Student: The target is 50S ribosomal protein L29 from Desulfobacterales, a component of the large ribosomal subunit, and the binder is a nanobody.

Target sequence: MNLKAKVYEQMHKQAAQDDLTARMGLLQERGASEKDVQKDTLVRQLKATIRVSNRRLAAVAAMEQLNAQKAQNKVEKAAQAQANEPAPEKKSTKPKKEKKIREKKSK

Starting nanobody: EVQLQESGGGLVQAGGSLRLSCAASGRTSSLALMGWFRQAPGKEREFVAEILWDGDQTYYADSVKGRFTISRDNAKNTVYLQMNSLKPEDTAVYYCAAHILGLLGKLYWGQGTQVTVSS

The predicted pose of the binder on its target:
Amino acid sequence: MNLKAKVYEQMHKQAAQDDLTARMGLLQERGASEKDVQKDTLVRQLKATIRVSNRRLAAVAAMEQLNAQKAQNKVEKAAQAQANEPAPEKKSTKPKKEKKIREKKSK
Amino acid sequence: EVQLQESGGGLVQAGGSLRLSCAASGRTSSLALMGWFRQAPGKEREFVAEILWDGDQTYYADSVKGRFTISRDNAKNTVYLQMNSLKPEDTAVYYCAAHILGLLGKLYWGQGTQVTVSS
């Protein structure tokens, strides 16, 4: 999913959330009980729409995380190749994506 | 944009009946709800009835339950309000209203049709 598709999904989810809030408010103003609100067909449809959007956005987040890890692995492989020169050197890399601390995160 | 056009208002004696119609035009592909509100002189506009556009769920104000029936014809993009056993307190301007999906916080309104119930 590209950046444009991600933004579209976020906007679609927000519109459904706004609709859900508006519909529940209208039902409450008319005296609908909590049971009546939960039975409302439009409320159920909007909640389902939000659940689908959440699943799609979670999939996008997982792919972004995977791509970030691949990019970091390339950087570390290149840094390892550079560090294989003859002279030992104080560590020059940081752990994580910030180059501050390195090794206590080996798990 | 949705445009709404009401018809069917008029003068009727107490105990009588009227049928209001409201045709929707313009961007109707995402209609979610249509319904009716009314406003008597000196009063705030109040909810009367509504119907889901994709289903049979209806809602009515307590003051009209058992007397008024809302229905729809999706092929004509039209909603109807059958008003029976009319009372003088039903006298008002009746407004058609619509919501569309993605914008349920916004109501589209018709121009209103006068209903007058004489005793």

Where on the target does it sit?

Tutor: On a mostly helical patch. Numbering each chain sequentially, the nanobody's Glu50 forms salt bridges with target Arg23 and Arg30, and its CDR3 backbone hydrogen-bonds to target Asp19. Binder Leu33, Leu52 and Leu104 rest against target Leu42. All structures and outcomes here are computed predictions, not laboratory measurements.

Student: The first trial is E50W, in CDR2. Is it an improvement over the starting design?

Tutor: No, it is predicted to be a step backward. Glu50 offers a negative charge to target Arg23 and Arg30. Tryptophan is bulky and neutral, so it cannot form those salt bridges, and the variant finds no reliable binding position.

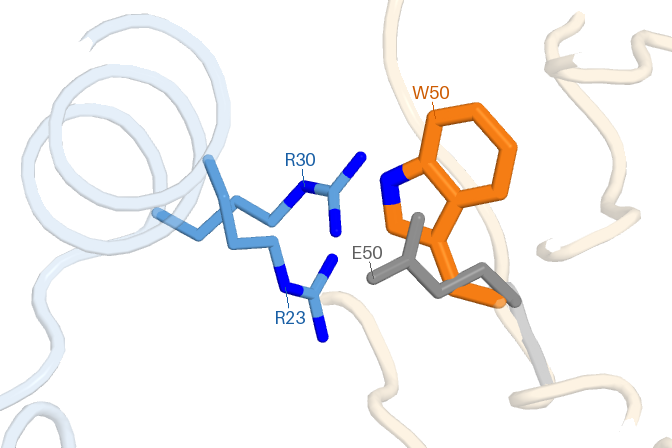
E50W laid onto the earlier pose near target Arg23 and Arg30, with the old side chain gray, the new one orange and target residues blue. Dashes in these pictures mark polar contacts in a single prediction; the discussion ignores those that don't recur across predictions.

Student: If the binder carried L103N, in CDR3, would binding get stronger?

Tutor: Yes, in the prediction, and this becomes the baseline, the best design so far. Asn103 keeps the backbone hydrogen bond that Leu103 makes to target Asp19. Elsewhere, binder Gln57 gains a hydrogen bond to the backbone of target Lys39, and binder His99 settles against target Leu26. The benefit may therefore be indirect.

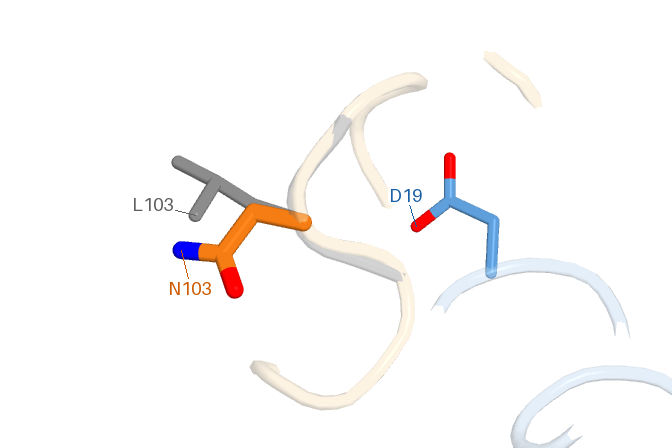
L103N beside target Asp19.

Student: How does E50Q compare with that baseline?

Tutor: It probably underperforms by a wide margin, with no trustworthy pose. Glutamine is nearly the shape of glutamate but uncharged, which suggests that the pairing with target Arg23 and Arg30 depends on the charge itself.

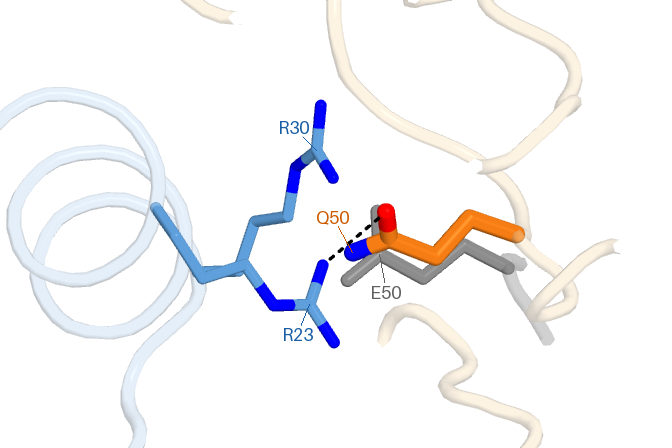
E50Q with target Arg23 and Arg30.

Student: Is binding gained or reduced with G105A, in CDR3?

Tutor: Gained, by prediction, so Ala105 joins the baseline. Both glycine and alanine only graze target Ala22, so contacts don't explain it. Alanine restricts backbone motion and might steady the loop.

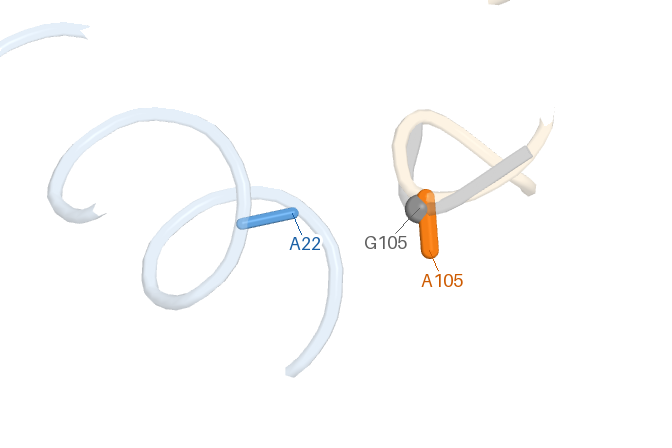
G105A next to target Ala22.

Student: Is D54N/Y59L, both in CDR2, an improvement?

Tutor: Yes, a predicted improvement, and both are kept. Asp54 only brushes target Thr41, whereas Asn54 hydrogen-bonds through its backbone to target Gln45. Tyr59 lies against target Leu27 and Arg30 and hydrogen-bonds to Asp40, while Leu59 merely skims them.

Binder Gln57 now hydrogen-bonds to Asp40 and rests on Thr41, giving up its Lys39 bond and its packing on Asp40. Binder Leu33 gains packing on target Leu42, and Glu50 loses some on Arg30. The loop seems to resettle, but neither mutation can take the credit alone.

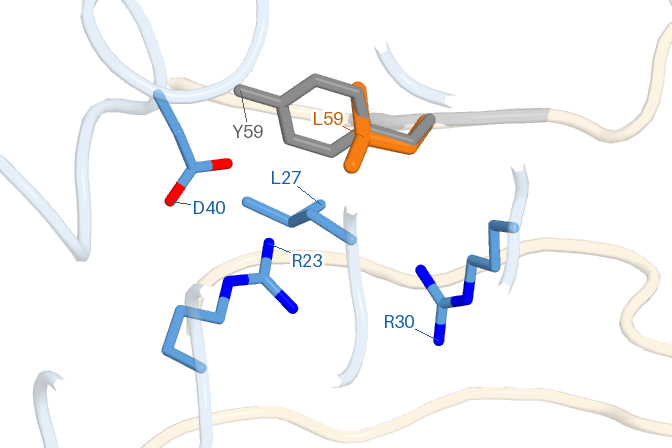
Y59L, with the old binder laid onto the new pose, among target Arg23, Leu27, Arg30 and Asp40.

Student: Would L52N/L104R strengthen binding?

Tutor: No, it is expected to weaken sharply, and no credible pose emerges. In the baseline, CDR2's Leu52 covers target Thr41 and Leu42, while CDR3's Leu104 lies against Asp19 and Leu42. Polar and charged replacements probably suit the greasy Leu42 poorly, though either mutation could be responsible.

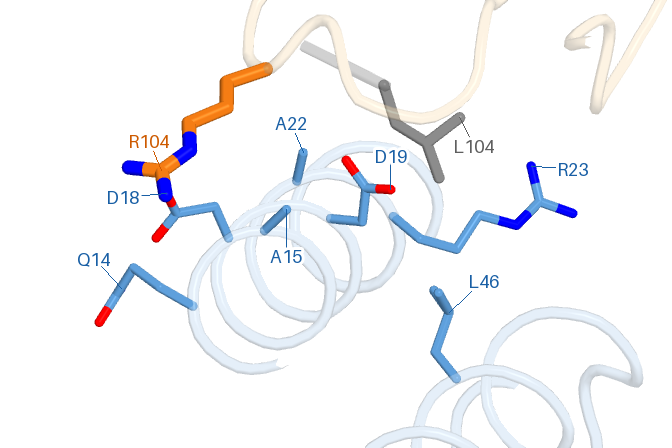
L104R laid onto the earlier pose, near target Asp19, Ala22, Arg23 and Leu46.

Student: How does L59Y/K106N fare against the baseline?

Tutor: It probably falls far short. The restored Tyr59 again contacts target Leu27 and hydrogen-bonds to Asp40, but the binder loses Gln57's bond to Asp40, Asn54's bond to Gln45 and Leu33's packing on Leu42. CDR3 position 106 has no lasting target contact with either residue. Tyrosine may compete with Gln57 for Asp40, although this pair doesn't isolate it.

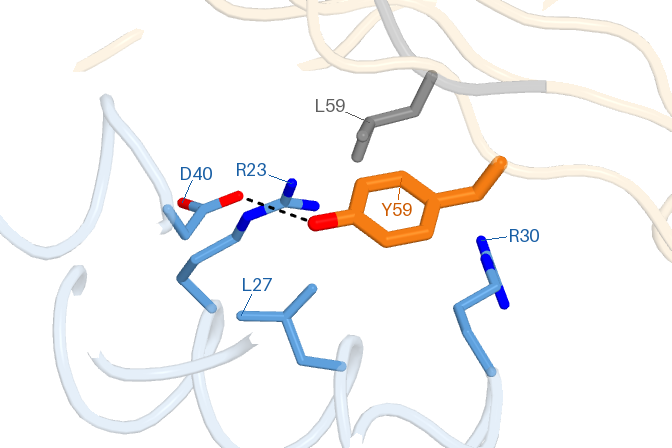
L59Y with target Arg23, Leu27, Arg30 and Asp40.

Student: Is binding gained or reduced with H99Y, in CDR3?

Tutor: Neither; predicted binding is essentially unchanged, so His99 stays. Histidine only grazes target Leu26 in this baseline, and tyrosine's larger ring lies against it. That is a reasonable hydrophobic match, but it brings no clear benefit here.

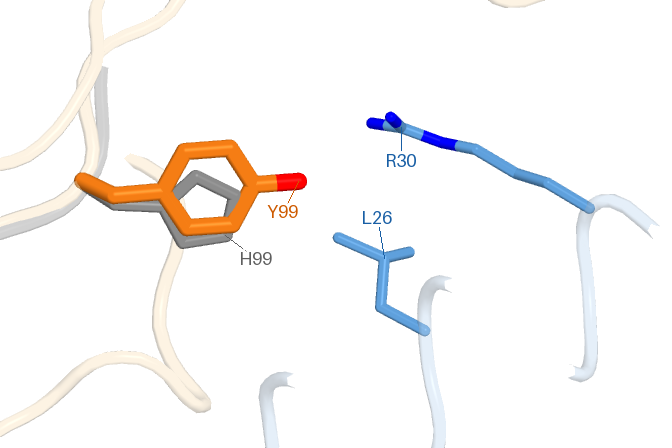
H99Y near target Leu26 and Arg30.

Student: Is L33M/A105T an improvement?

Tutor: No, the prediction is a step backward. In CDR1, Leu33 touches target Arg23 and Leu42, but Met33 keeps only Arg23. Thr105, like alanine, hardly reaches target Ala22. Binder Leu104 also leaves Leu42, and the Asn54–Gln45 and Gln57–Asp40 hydrogen bonds disappear.

Binder His99 gains packing on Leu26 and a hydrogen bond to Arg30, and Gln57 leans on Asp40, apparently without compensating. Uncovering Leu42 is a plausible cost, but the mutations can't be separated.

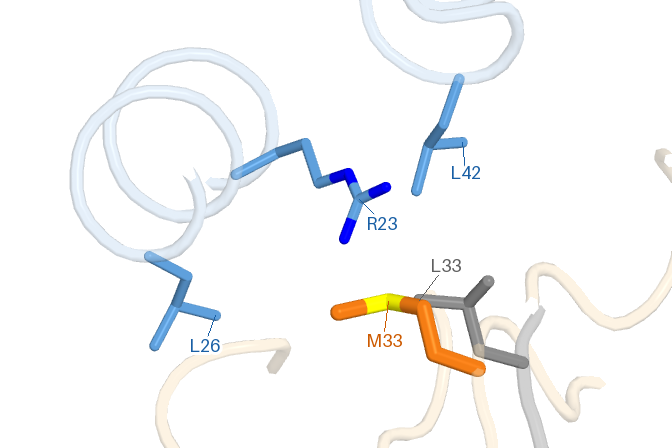
L33M with target Arg23, Leu26 and Leu42.

Student: If the binder carried H99Y/K106N/L107P, all in CDR3, would binding get stronger?

Tutor: Yes, it is predicted to, and all three enter the baseline. Tyr99 again lies against target Leu26, while positions 106 and 107 make no persistent target contact before or after. Since H99Y alone is neutral, the gain seems to need one or both of the others. Proline might stiffen the loop, but the contacts don't settle it.

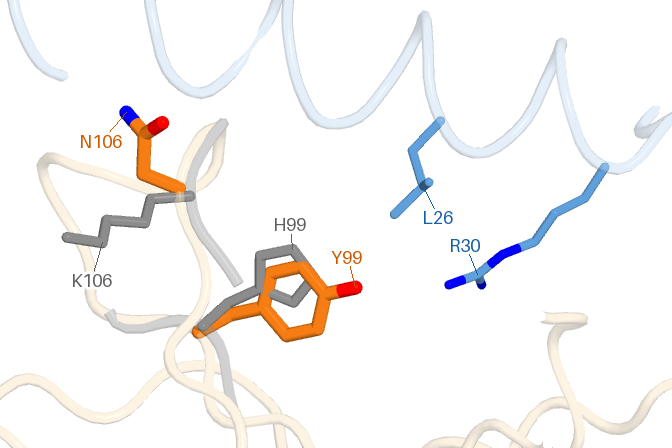
H99Y and K106N, with target Leu26 and Arg30.

Student: How does L59N compare with the new baseline?

Tutor: It probably matches it, and Leu59 stays. Leucine skims target Arg23, Leu27, Arg30 and Asp40, while asparagine skims only Arg23 and Asp40, and binder Leu33 loses its packing on Leu42. Position 59 apparently need not be hydrophobic.

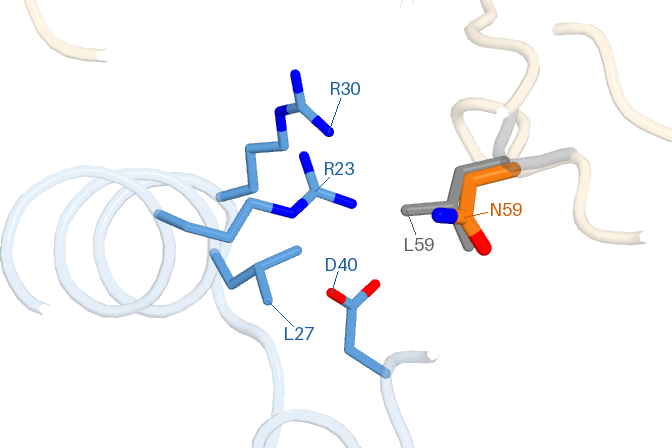
L59N among target Arg23, Leu27, Arg30 and Asp40.

Student: Is binding gained or reduced with E50Y?

Tutor: Greatly reduced, in the prediction, with no dependable pose. Tyrosine can hydrogen-bond, but it cannot replace the salt bridges to target Arg23 and Arg30. Like tryptophan and glutamine, it lacks the negative charge, which is the likely common cause.

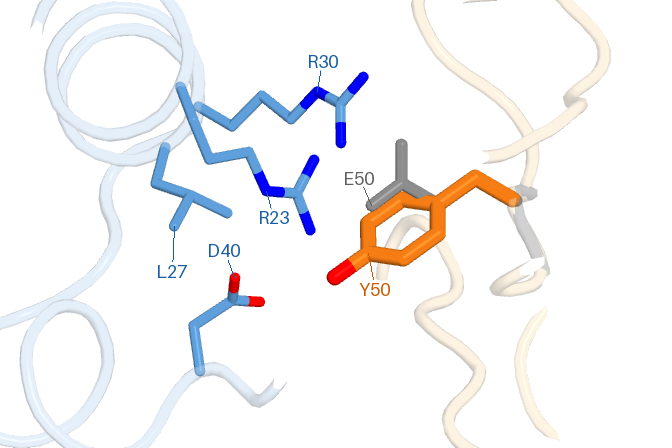
E50Y laid onto the earlier pose, near target Arg23, Leu27, Arg30 and Asp40.

Student: Is N103H an improvement?

Tutor: No, it is predicted to be on par, so Asn103 remains. Histidine keeps the hydrogen bond to target Asp19. That bond comes from the binder's backbone, which may be why one polar side chain can stand in for another.

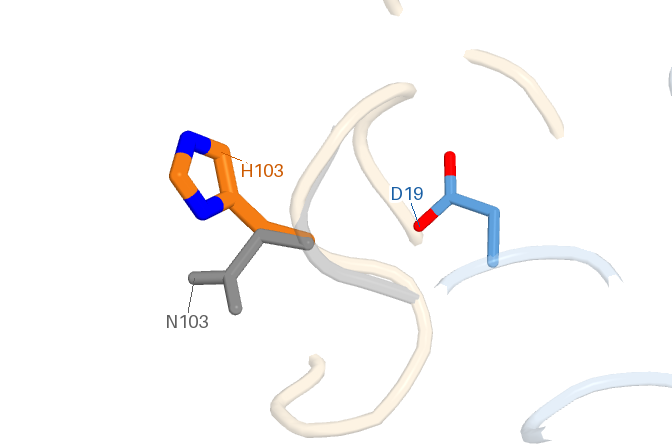
N103H beside target Asp19.

Student: Would L104A make binding stronger?

Tutor: No, predicted binding weakens greatly, and the variant has no convincing pose. Leu104 both hydrogen-bonds to target Asp19 through its backbone and presses its side chain against it. Alanine could still offer the backbone bond, so the missing hydrophobic bulk is the likely problem.

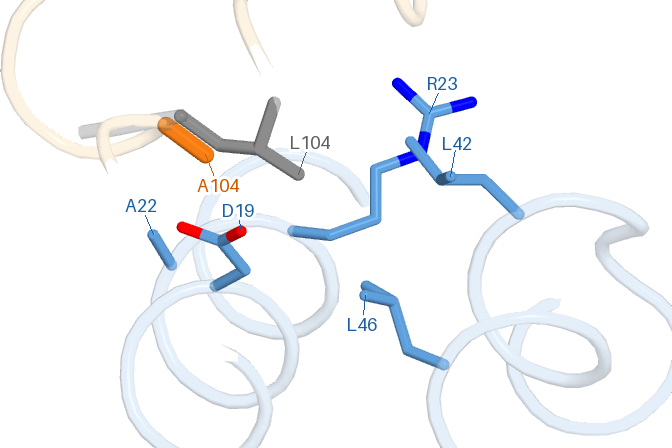
L104A with target Asp19, Ala22, Arg23, Leu42 and Leu46.

Student: How does D56L/L101Y compare with the baseline?

Tutor: It probably performs about the same, and neither is kept. CDR2 position 56 only brushes target Thr41 with either residue. In CDR3, Leu101 grazes target Asp19, Leu42 and Leu46, whereas Tyr101 sits firmly against the leucines. The ring suits that greasy surface, yet the pair shows no net gain.

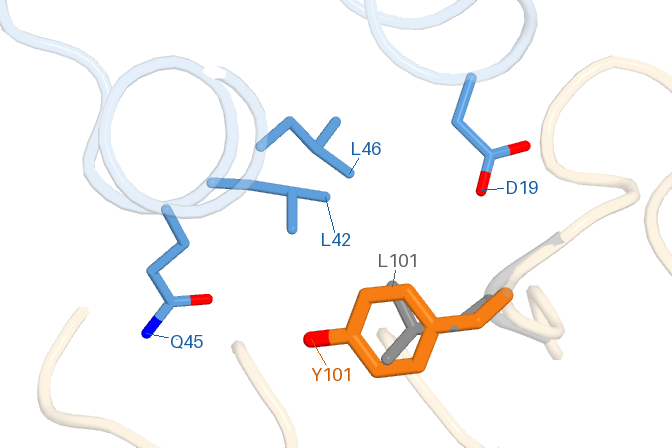
L101Y near target Asp19, Leu42, Gln45 and Leu46.

Student: Is binding gained or reduced with E50D/L52G?

Tutor: Reduced, and by a lot, according to the prediction. Asp50 preserves the salt bridges to target Arg23 and Arg30, but Gly52 loses leucine's hold on Thr41 and Leu42. Binder Asn54's bond to Gln45 and Gln57's bonds to Thr41 also go, although Gln57 gains packing on Asp40 and Leu59 on Arg30. Losing Leu52 may unseat CDR2, and the shorter acid could contribute too. Keeping the charge is evidently not enough.

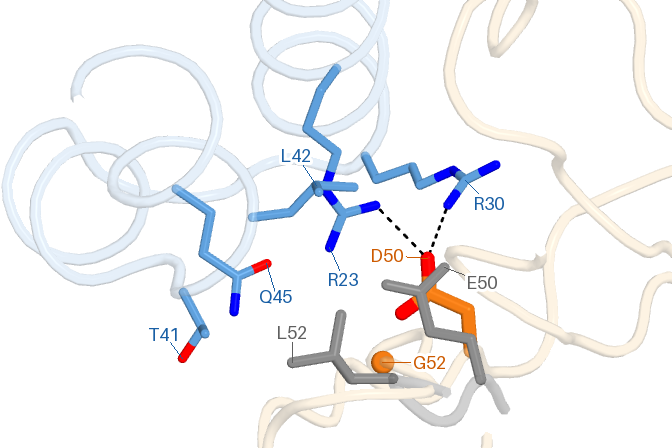
E50D and L52G with target Arg23, Arg30, Thr41, Leu42 and Gln45.

Student: Is L101A/N103Q/L104P an improvement?

Tutor: No, it is a large predicted step backward, leaving no reliable pose. Alanine shortens a side chain that skims target Asp19, Leu42 and Leu46, and glutamine lengthens Asn103, whose backbone bonds to Asp19. Proline removes Leu104's side chain and lacks the backbone NH needed to donate a hydrogen bond to Asp19. That makes it the leading suspect, though it isn't isolated.

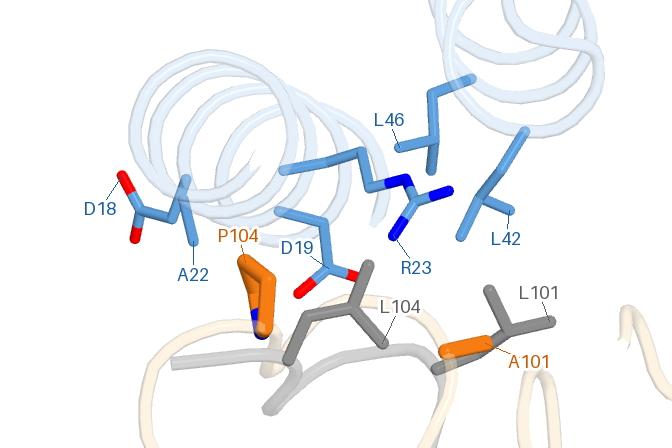
L104P and L101A laid onto the earlier pose, near target Asp19, Arg23, Leu42 and Leu46.

Student: Which design comes out best overall?

Tutor: The one carrying D54N/Y59L/H99Y/L103N/G105A/K106N/L107P. It is predicted to bind far better than the start, with a confidently modelled interface.

Final sequence: EVQLQESGGGLVQAGGSLRLSCAASGRTSSLALMGWFRQAPGKEREFVAEILWNGDQTLYADSVKGRFTISRDNAKNTVYLQMNSLKPEDTAVYYCAAYILGNLANPYWGQGTQVTVSS

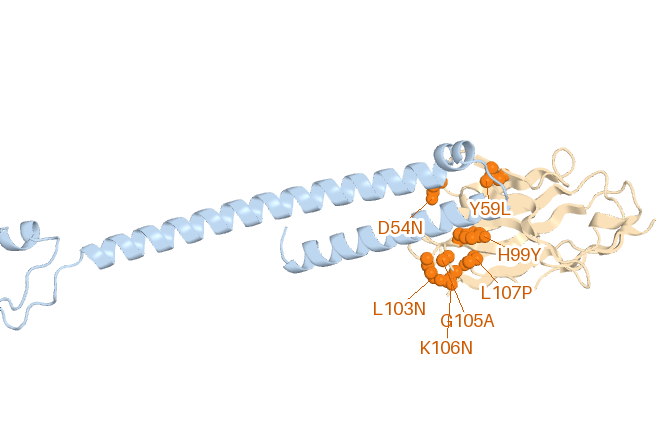
The whole final complex, with the target pale blue, the binder pale orange and side chains that differ from the start as orange spheres.

Student: So what does this target want from a binder?

Tutor: The predictions favor glutamate at binder position 50, paired with target Arg23 and Arg30, with framework Phe47 also against Arg30. They favor leucines at 33 and 52 over target Leu42, and a CDR3 backbone from Gly102 to Leu104 that hydrogen-bonds to Asp19, with leucine's bulk at 104.

Around that core, the best design has Gln57 bonding to target Asp40 and Thr41, Asn54's backbone bonding to Gln45, and Tyr99 on Leu26. Asparagine or histidine suits 103, leucine or asparagine suits 59, and alanine is preferred to glycine at 105. Asn106 and Pro107 come with a gain despite having no steady target contact.

The predictions argue against neutral residues at 50 and against shrinking Leu104. Less certainly, because these come only in combinations, they disfavor asparagine or glycine at 52, arginine or proline at 104, methionine at 33 and a return to tyrosine at 59.